Side-chain swaps in a minibinder against a bacterial SRPBCC family protein

An arginine on a loop, with an isoleucine as its neighbor, marked one edge of the site on the target, a bacterial SRPBCC family protein. The rest of the site was a largely hydrophobic helical stretch preceded by another loop arginine. All structures and all statements about binding here came from computation, and none from experiment.

Target sequence: MFAIGFKKKLEASYSIGEKVYKGRVNQHQALIKKEPEEVCRILVDPEQIKRWCPVEQISVEIVTPGEFRVGTRSHFRLNFRIQPEWDSEVIHLERNRQIISEFLNGIFEGGIEIWDLKRVEFGTEVTHTLVYQIKRMIYRIGWFLLGGEKKHNELTELALLRLKSLLEGTSS

Starting binder sequence: SPNLSREEIRAKQPALTAKIRRKIREIANGDPDDISDLRVELFELFLELDELNEMEAEFGGPSDVSFADIFRA

Folding the sequences together gives this model.
Amino acid sequence: MFAIGFKKKLEASYSIGEKVYKGRVNQHQALIKKEPEEVCRILVDPEQIKRWCPVEQISVEIVTPGEFRVGTRSHFRLNFRIQPEWDSEVIHLERNRQIISEFLNGIFEGGIEIWDLKRVEFGTEVTHTLVYQIKRMIYRIGWFLLGGEKKHNELTELALLRLKSLLEGTSS
Amino acid sequence: SPNLSREEIRAKQPALTAKIRRKIREIANGDPDDISDLRVELFELFLELDELNEMEAEFGGPSDVSFADIFRA
């Protein structure tokens, strides 16, 4: 738990090519004692996702065949009583440094997910950033009623802890 | 999807709206231990209404039901 930091939310604006992404910011960090190349290899490997994503609560699948690249799509499904699904597409890739995906539909449609990998003295500082606006009223209602922010934080923290354990060879 | 007529959709919306309002009252008066389940049930009702509203919109006419109006009543 101390290896994972939570930062206060601030609105931000990100420019990628000609498109601007603006919204609330949700950010988590973890120190992983492995090189960025090793971390990135696991993040982009469709066969490894089930080992670090908390599949009991959220299913994630890289659905575009071939090498992980700009345009690679992923499919998500929550495994609760209500099982919403959504898709993302990689819009920016700096291998071993940064992966940015846009949400194509669902609650965060038009928002982005950012993975940042920063080489540090004892390994990699991994930062996961969600930049989002919830645009549809039905999704705002769900977010409010079901404690969406708390649930998102819990899932992200769990995923980062499992990613760290997987890469460092620690059994959970 | 079912091929409901616009009139069939419009016939379903008042009952669903009433059910949503009853669930809101149930949550307001309910046991704290049950509120989490009741909130899921309420969201399920909103999803049903959203589906009806989307089907009605395919006919191109105005919808009589607004999510905002439900919370104001």

The 73-residue binder met the target mainly through its helix 2. Binder V40, F43 and L47 surrounded target I82, and F43 also reached target I138, I141, G142 and L146. Binder R39 and L42 lay against target L145, F46 against I141, and F67, from helix 3, against M137, I138 and I141. Salt bridges joined binder E44 to target R81, and binder D50 and E54 to target R136. Each variant was made from the running best and compared with it, and all swaps were in the binder.

The swap of P to A at position 14 left predicted affinity about the same. Neither residue made steady contact with the target from this place in helix 1. Alanine generally suits a helix better than proline, but no benefit showed, and the starting design remained the running best.

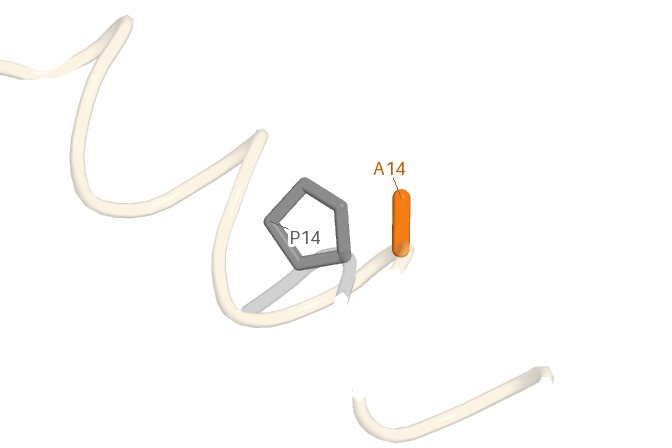
P to A at position 14, with the old side chain gray and the new one orange; target residues, blue in the close-ups, are too distant to be drawn here. Throughout, dashed lines are the polar contacts of just the one model drawn; some don't hold up in repeat predictions, and the text doesn't count them.

The swap of E to D at position 41, in helix 2, was predicted to improve binding. The glutamate had only grazed target R81, whereas the aspartate formed a salt bridge with it. Both carry the same charge, so the shorter side chain probably held its carboxylate in a better place for the arginine. This variant became the running best.

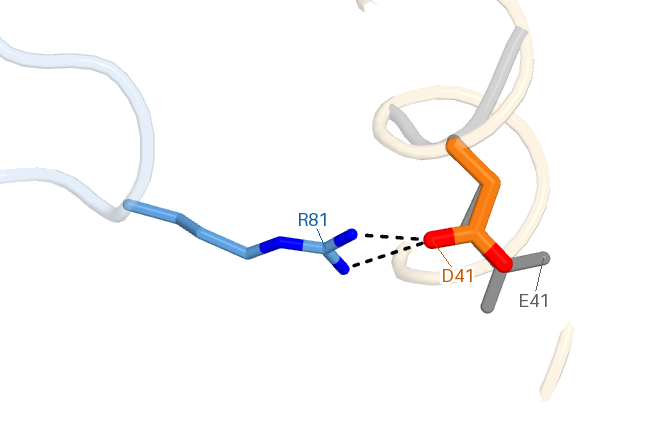
E to D at position 41, shown with target R81.

A variant combining V to N at position 40 with F to G at position 67 came out far behind in the prediction. It could not be placed on the target with confidence. Binder V40 had rested against target R81 and I82, and F67 had covered M137, I138 and I141. A polar amide and a residue with no side chain plausibly removed hydrophobic contact from two separate areas, though their shares of the loss were unknown.

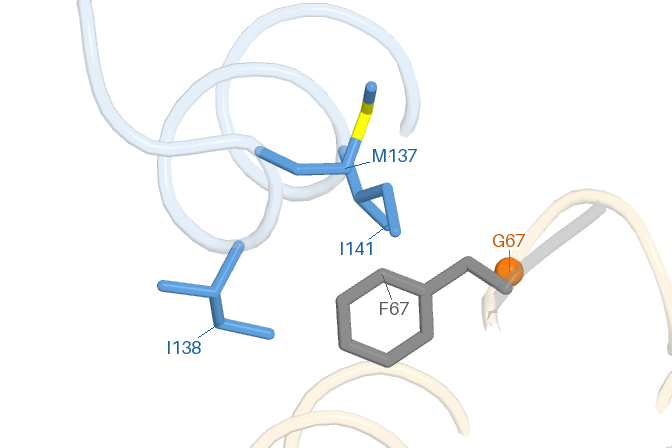
F to G at position 67, overlaid on the earlier design's pose, with target M137, I138 and I141.

With D to R at position 37 and F to L at position 67, predicted affinity was higher. Position 37, in helix 2, only brushed target R81 before and after. L67 kept just the I138 contact of the larger phenylalanine, and binder F43 lost touch with I141. However, binder A68 now met target M137, and F71 reached F144 and L145. The smaller leucine may have let helix 3 settle more fully against the target, although neither swap was tested alone. Both were carried forward.

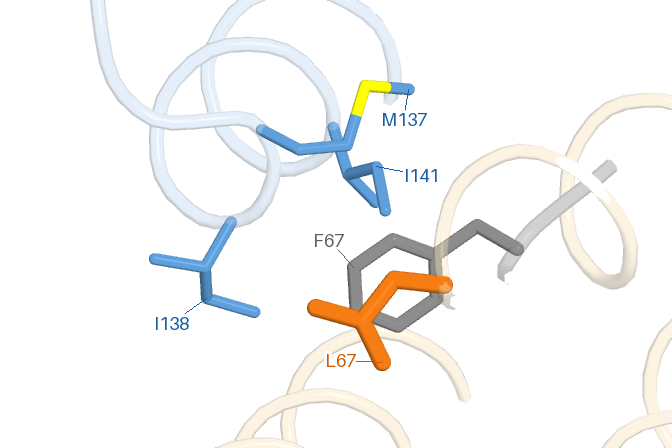
F to L at position 67, shown with target M137, I138 and I141.

Changing E to K at position 44 was predicted to impair binding severely. The glutamate had paired with target R81 and lain against I82, while the lysine held neither. The salt bridge from binder D41 also disappeared, as did the contacts of V40 and L47 with I82, and new contacts from F43 to target I141 and L67 to M137 did not compensate. A positive charge beside R81 probably repelled it and disturbed the fit along that loop.

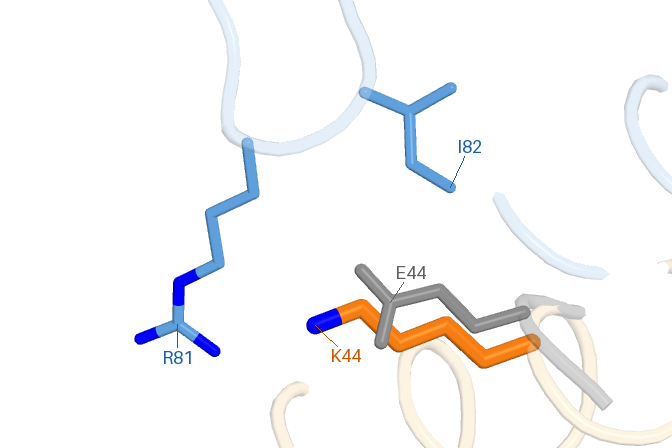
E to K at position 44, shown with target R81 and I82.

Predicted affinity was far lower for F to M at position 43 together with E to D at position 54. No reliable bound arrangement emerged. Binder F43 had sat centrally among target I82, I138, G142 and L146, a space that flexible methionine may fill less well than a flat ring. The shorter aspartate may also have fallen short of target R136, the partner of E54. Either swap could have been responsible.

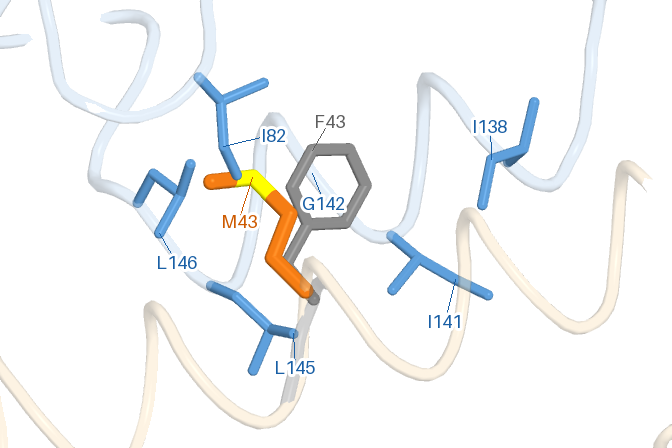
F to M at position 43, overlaid on the earlier design's pose, with target I82, I138, I141, G142, L145 and L146.

The swap of E to V at position 44 made no clear difference to predicted binding and was not kept. Valine gave up the salt bridge with target R81 but preserved the contact with I82. That bridge therefore seemed dispensable, perhaps because binder D41 also paired with R81. By inference, lysine had done its harm through its positive charge or the lost I82 contact, more than through removal of the acid.

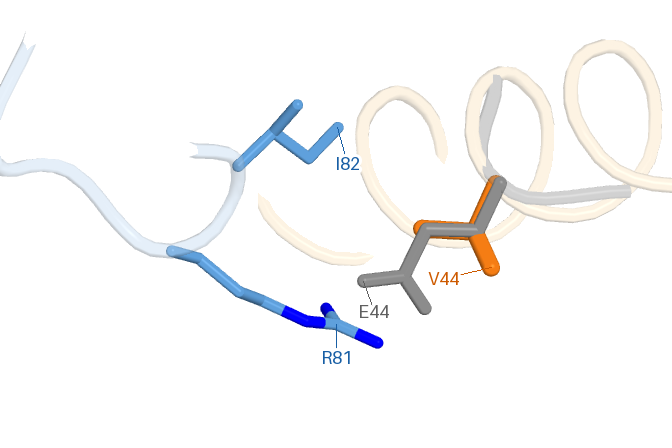
E to V at position 44, shown with target R81 and I82.

Two swaps in helix 3, L to N at position 67 and A to Q at position 68, put the next variant behind in the prediction. N67 touched target I141 in place of I138, and Q68 barely reached M137, where the alanine had nestled. Binder F71 lost target F144 and L145, although F46 picked up L145. The polar amides probably suited this hydrophobic surface poorly and unseated the helix.

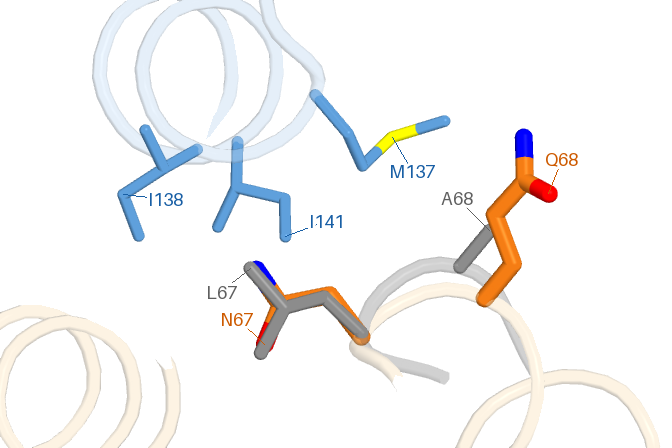
L to N at position 67 and A to Q at position 68, shown with target M137, I138 and I141.

Pairing D to E at position 41 with L to A at position 42 was predicted to impair binding greatly. The restored glutamate had no steady target contact, and A42 touched target L146 where the leucine had covered L145. The binder shifted: V40 left target R81 and I82 for F80, F43 left I82, R39 met L146, and E44 hydrogen-bonded to the backbone of R81. Reversing the earlier favorable swap probably cost something, and the missing leucine bulk may have allowed the slide.

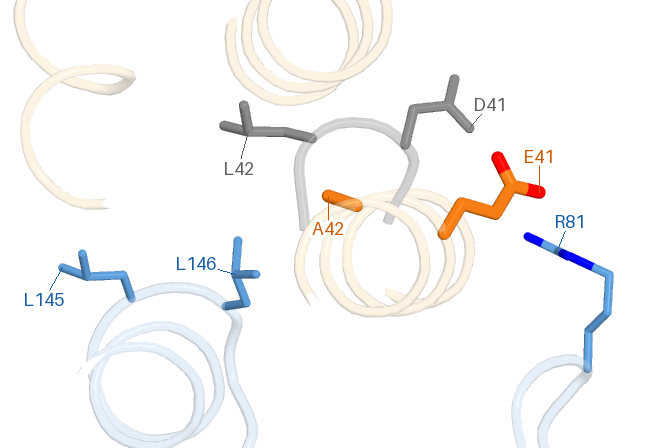
L to A at position 42 and D to E at position 41, shown with target R81, L145 and L146.

Predicted affinity fell with V to F at position 40 and F to L at position 46. F40 touched the same target residues as the valine had by this stage, R81, I82 and L146, while L46 only skimmed I138 and I141 where the ring had pressed against I141. Binder L67 gained target M137, but A68 lost it, and F71 lost F144 and L145. Thinner packing at position 46 was a plausible cause, though crowding at position 40 could not be excluded.

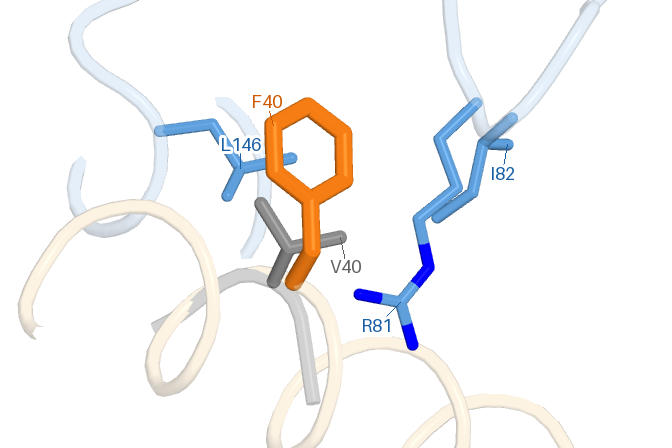
V to F at position 40, shown with target R81, I82 and L146.

The variant with E to P at position 44 and A to R at position 68 finished far behind in the prediction. Its position on the target was uncertain. Since valine had been tolerated at position 44, loss of the R81 salt bridge was an unlikely explanation. Proline may have distorted helix 2, and a long, charged arginine may have fitted badly where binder A68 met target M137.

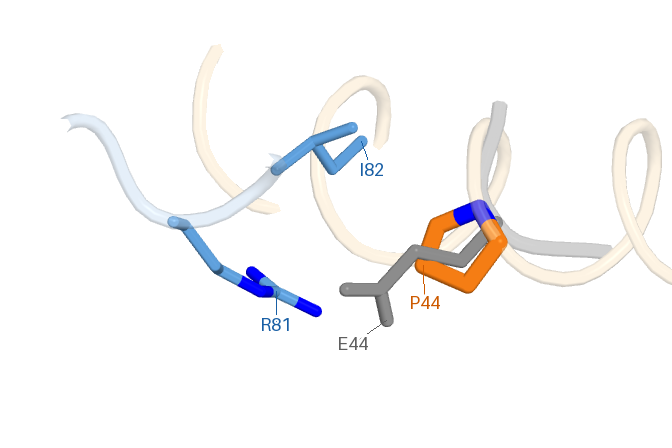
E to P at position 44, overlaid on the earlier design's pose, with target R81 and I82.

Swapping R to L at position 39 and F to T at position 71 lowered predicted affinity sharply. L39 still lay against target L145 but could not make the hydrogen bond that the arginine had by then formed to its backbone. T71 scarcely touched target I141, whereas F71 had spanned I141, F144 and L145, and binder A68 lost M137. Both the missing hydrogen bond and the missing ring may have contributed.

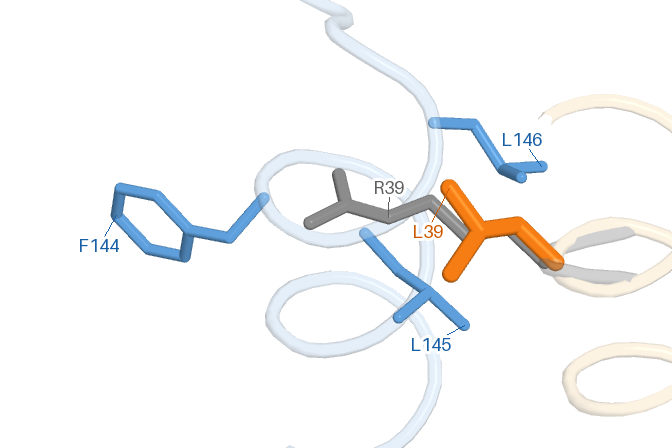
R to L at position 39, shown with target F144, L145 and L146.

The combination of F to Y at position 43 and D to S at position 50 was predicted to impair binding by a wide margin. Of the target residues around F43, the tyrosine kept only G142. S50 touched target I138 and Y139 but lacked the salt bridge to R136. The binder moved, with A68 and F71 losing their hold on M137, F144 and L145, while L67 gained M137. A hydroxyl in a hydrophobic hollow and the loss of a charge pair were both credible causes.

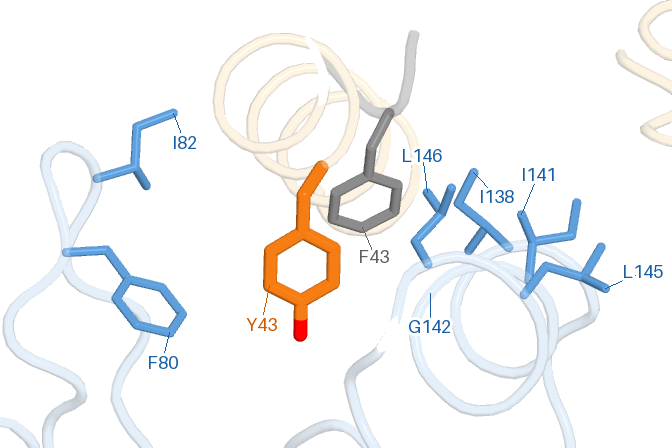
F to Y at position 43, shown with target F80, I82, I138, I141, G142, L145 and L146.

With I to K at position 24, the design came out ahead in the prediction. Neither residue at this helix 1 position had steady contact with the target. Binder F43 regained target I141, but that had also happened with lysine at position 44, so the contacts did not explain the gain well. This variant became the running best.

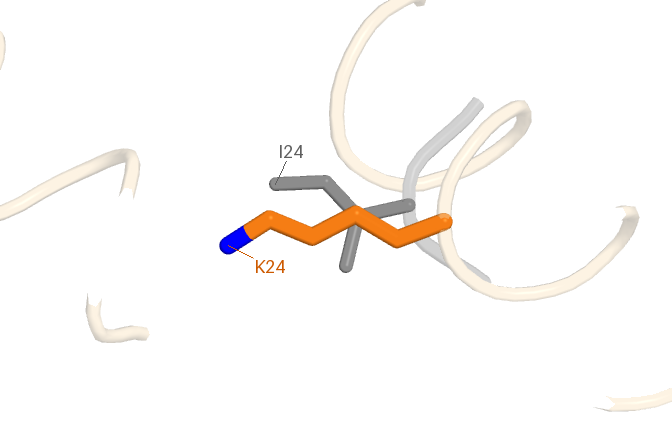
I to K at position 24, with no target residue near enough to be drawn.

Predicted affinity was much lower after F to Q at position 46. The phenylalanine had rested against target I141, and with glutamine no dependable complex was modelled. This lone swap suggested that the position needed a large hydrophobic side chain, in keeping with the milder decline of the variant containing L46.

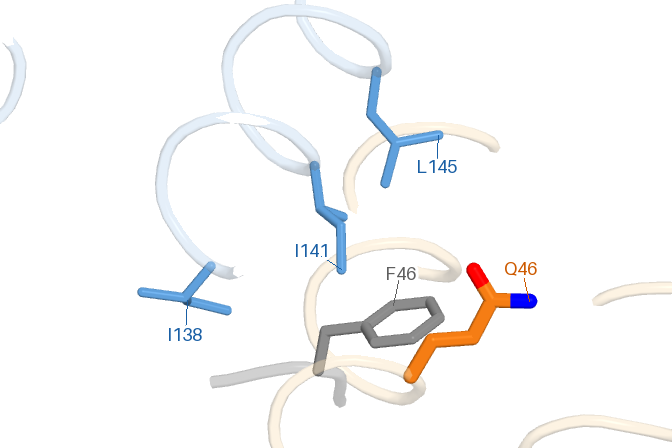
F to Q at position 46, overlaid on the earlier design's pose, with target I138, I141 and L145.

The best design overall carried I to K at position 24, D to R at position 37, E to D at position 41 and F to L at position 67. It came out far ahead of the starting design in the prediction, with a confidently modelled interface.

Final binder sequence: SPNLSREEIRAKQPALTAKIRRKKREIANGDPDDISRLRVDLFELFLELDELNEMEAEFGGPSDVSLADIFRA

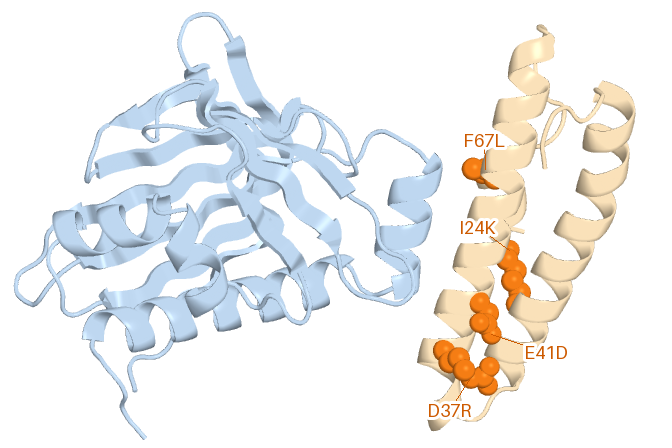
The final complex, with the target pale blue, the binder pale orange and the side chains that differ from the start as orange spheres.

For this target, the predictions favored a hydrophobic face on binder helix 2, with phenylalanine at position 43 between target I82 and the helical stretch, phenylalanine at 46 against I141, and V40, L42 and L47 around them. Acids flanked that face, with aspartate at 41 for target R81 and D50 and E54 for R136, while binder R39 bonded to the backbone of L145. Position 44 accepted glutamate or valine, both touching I82. On helix 3, the favored arrangement was leucine at 67, a small residue at 68 and an aromatic ring at 71, covering target I138, M137 and the I141, F144 and L145 patch, respectively.

The predictions most clearly disfavored lysine at position 44, beside target R81, and glutamine at position 46. Evidence from paired swaps, and so less certain, also argued against proline within helix 2, replacing F43, shortening or removing the acids facing R136, and putting polar or much smaller side chains on the hydrophobic face.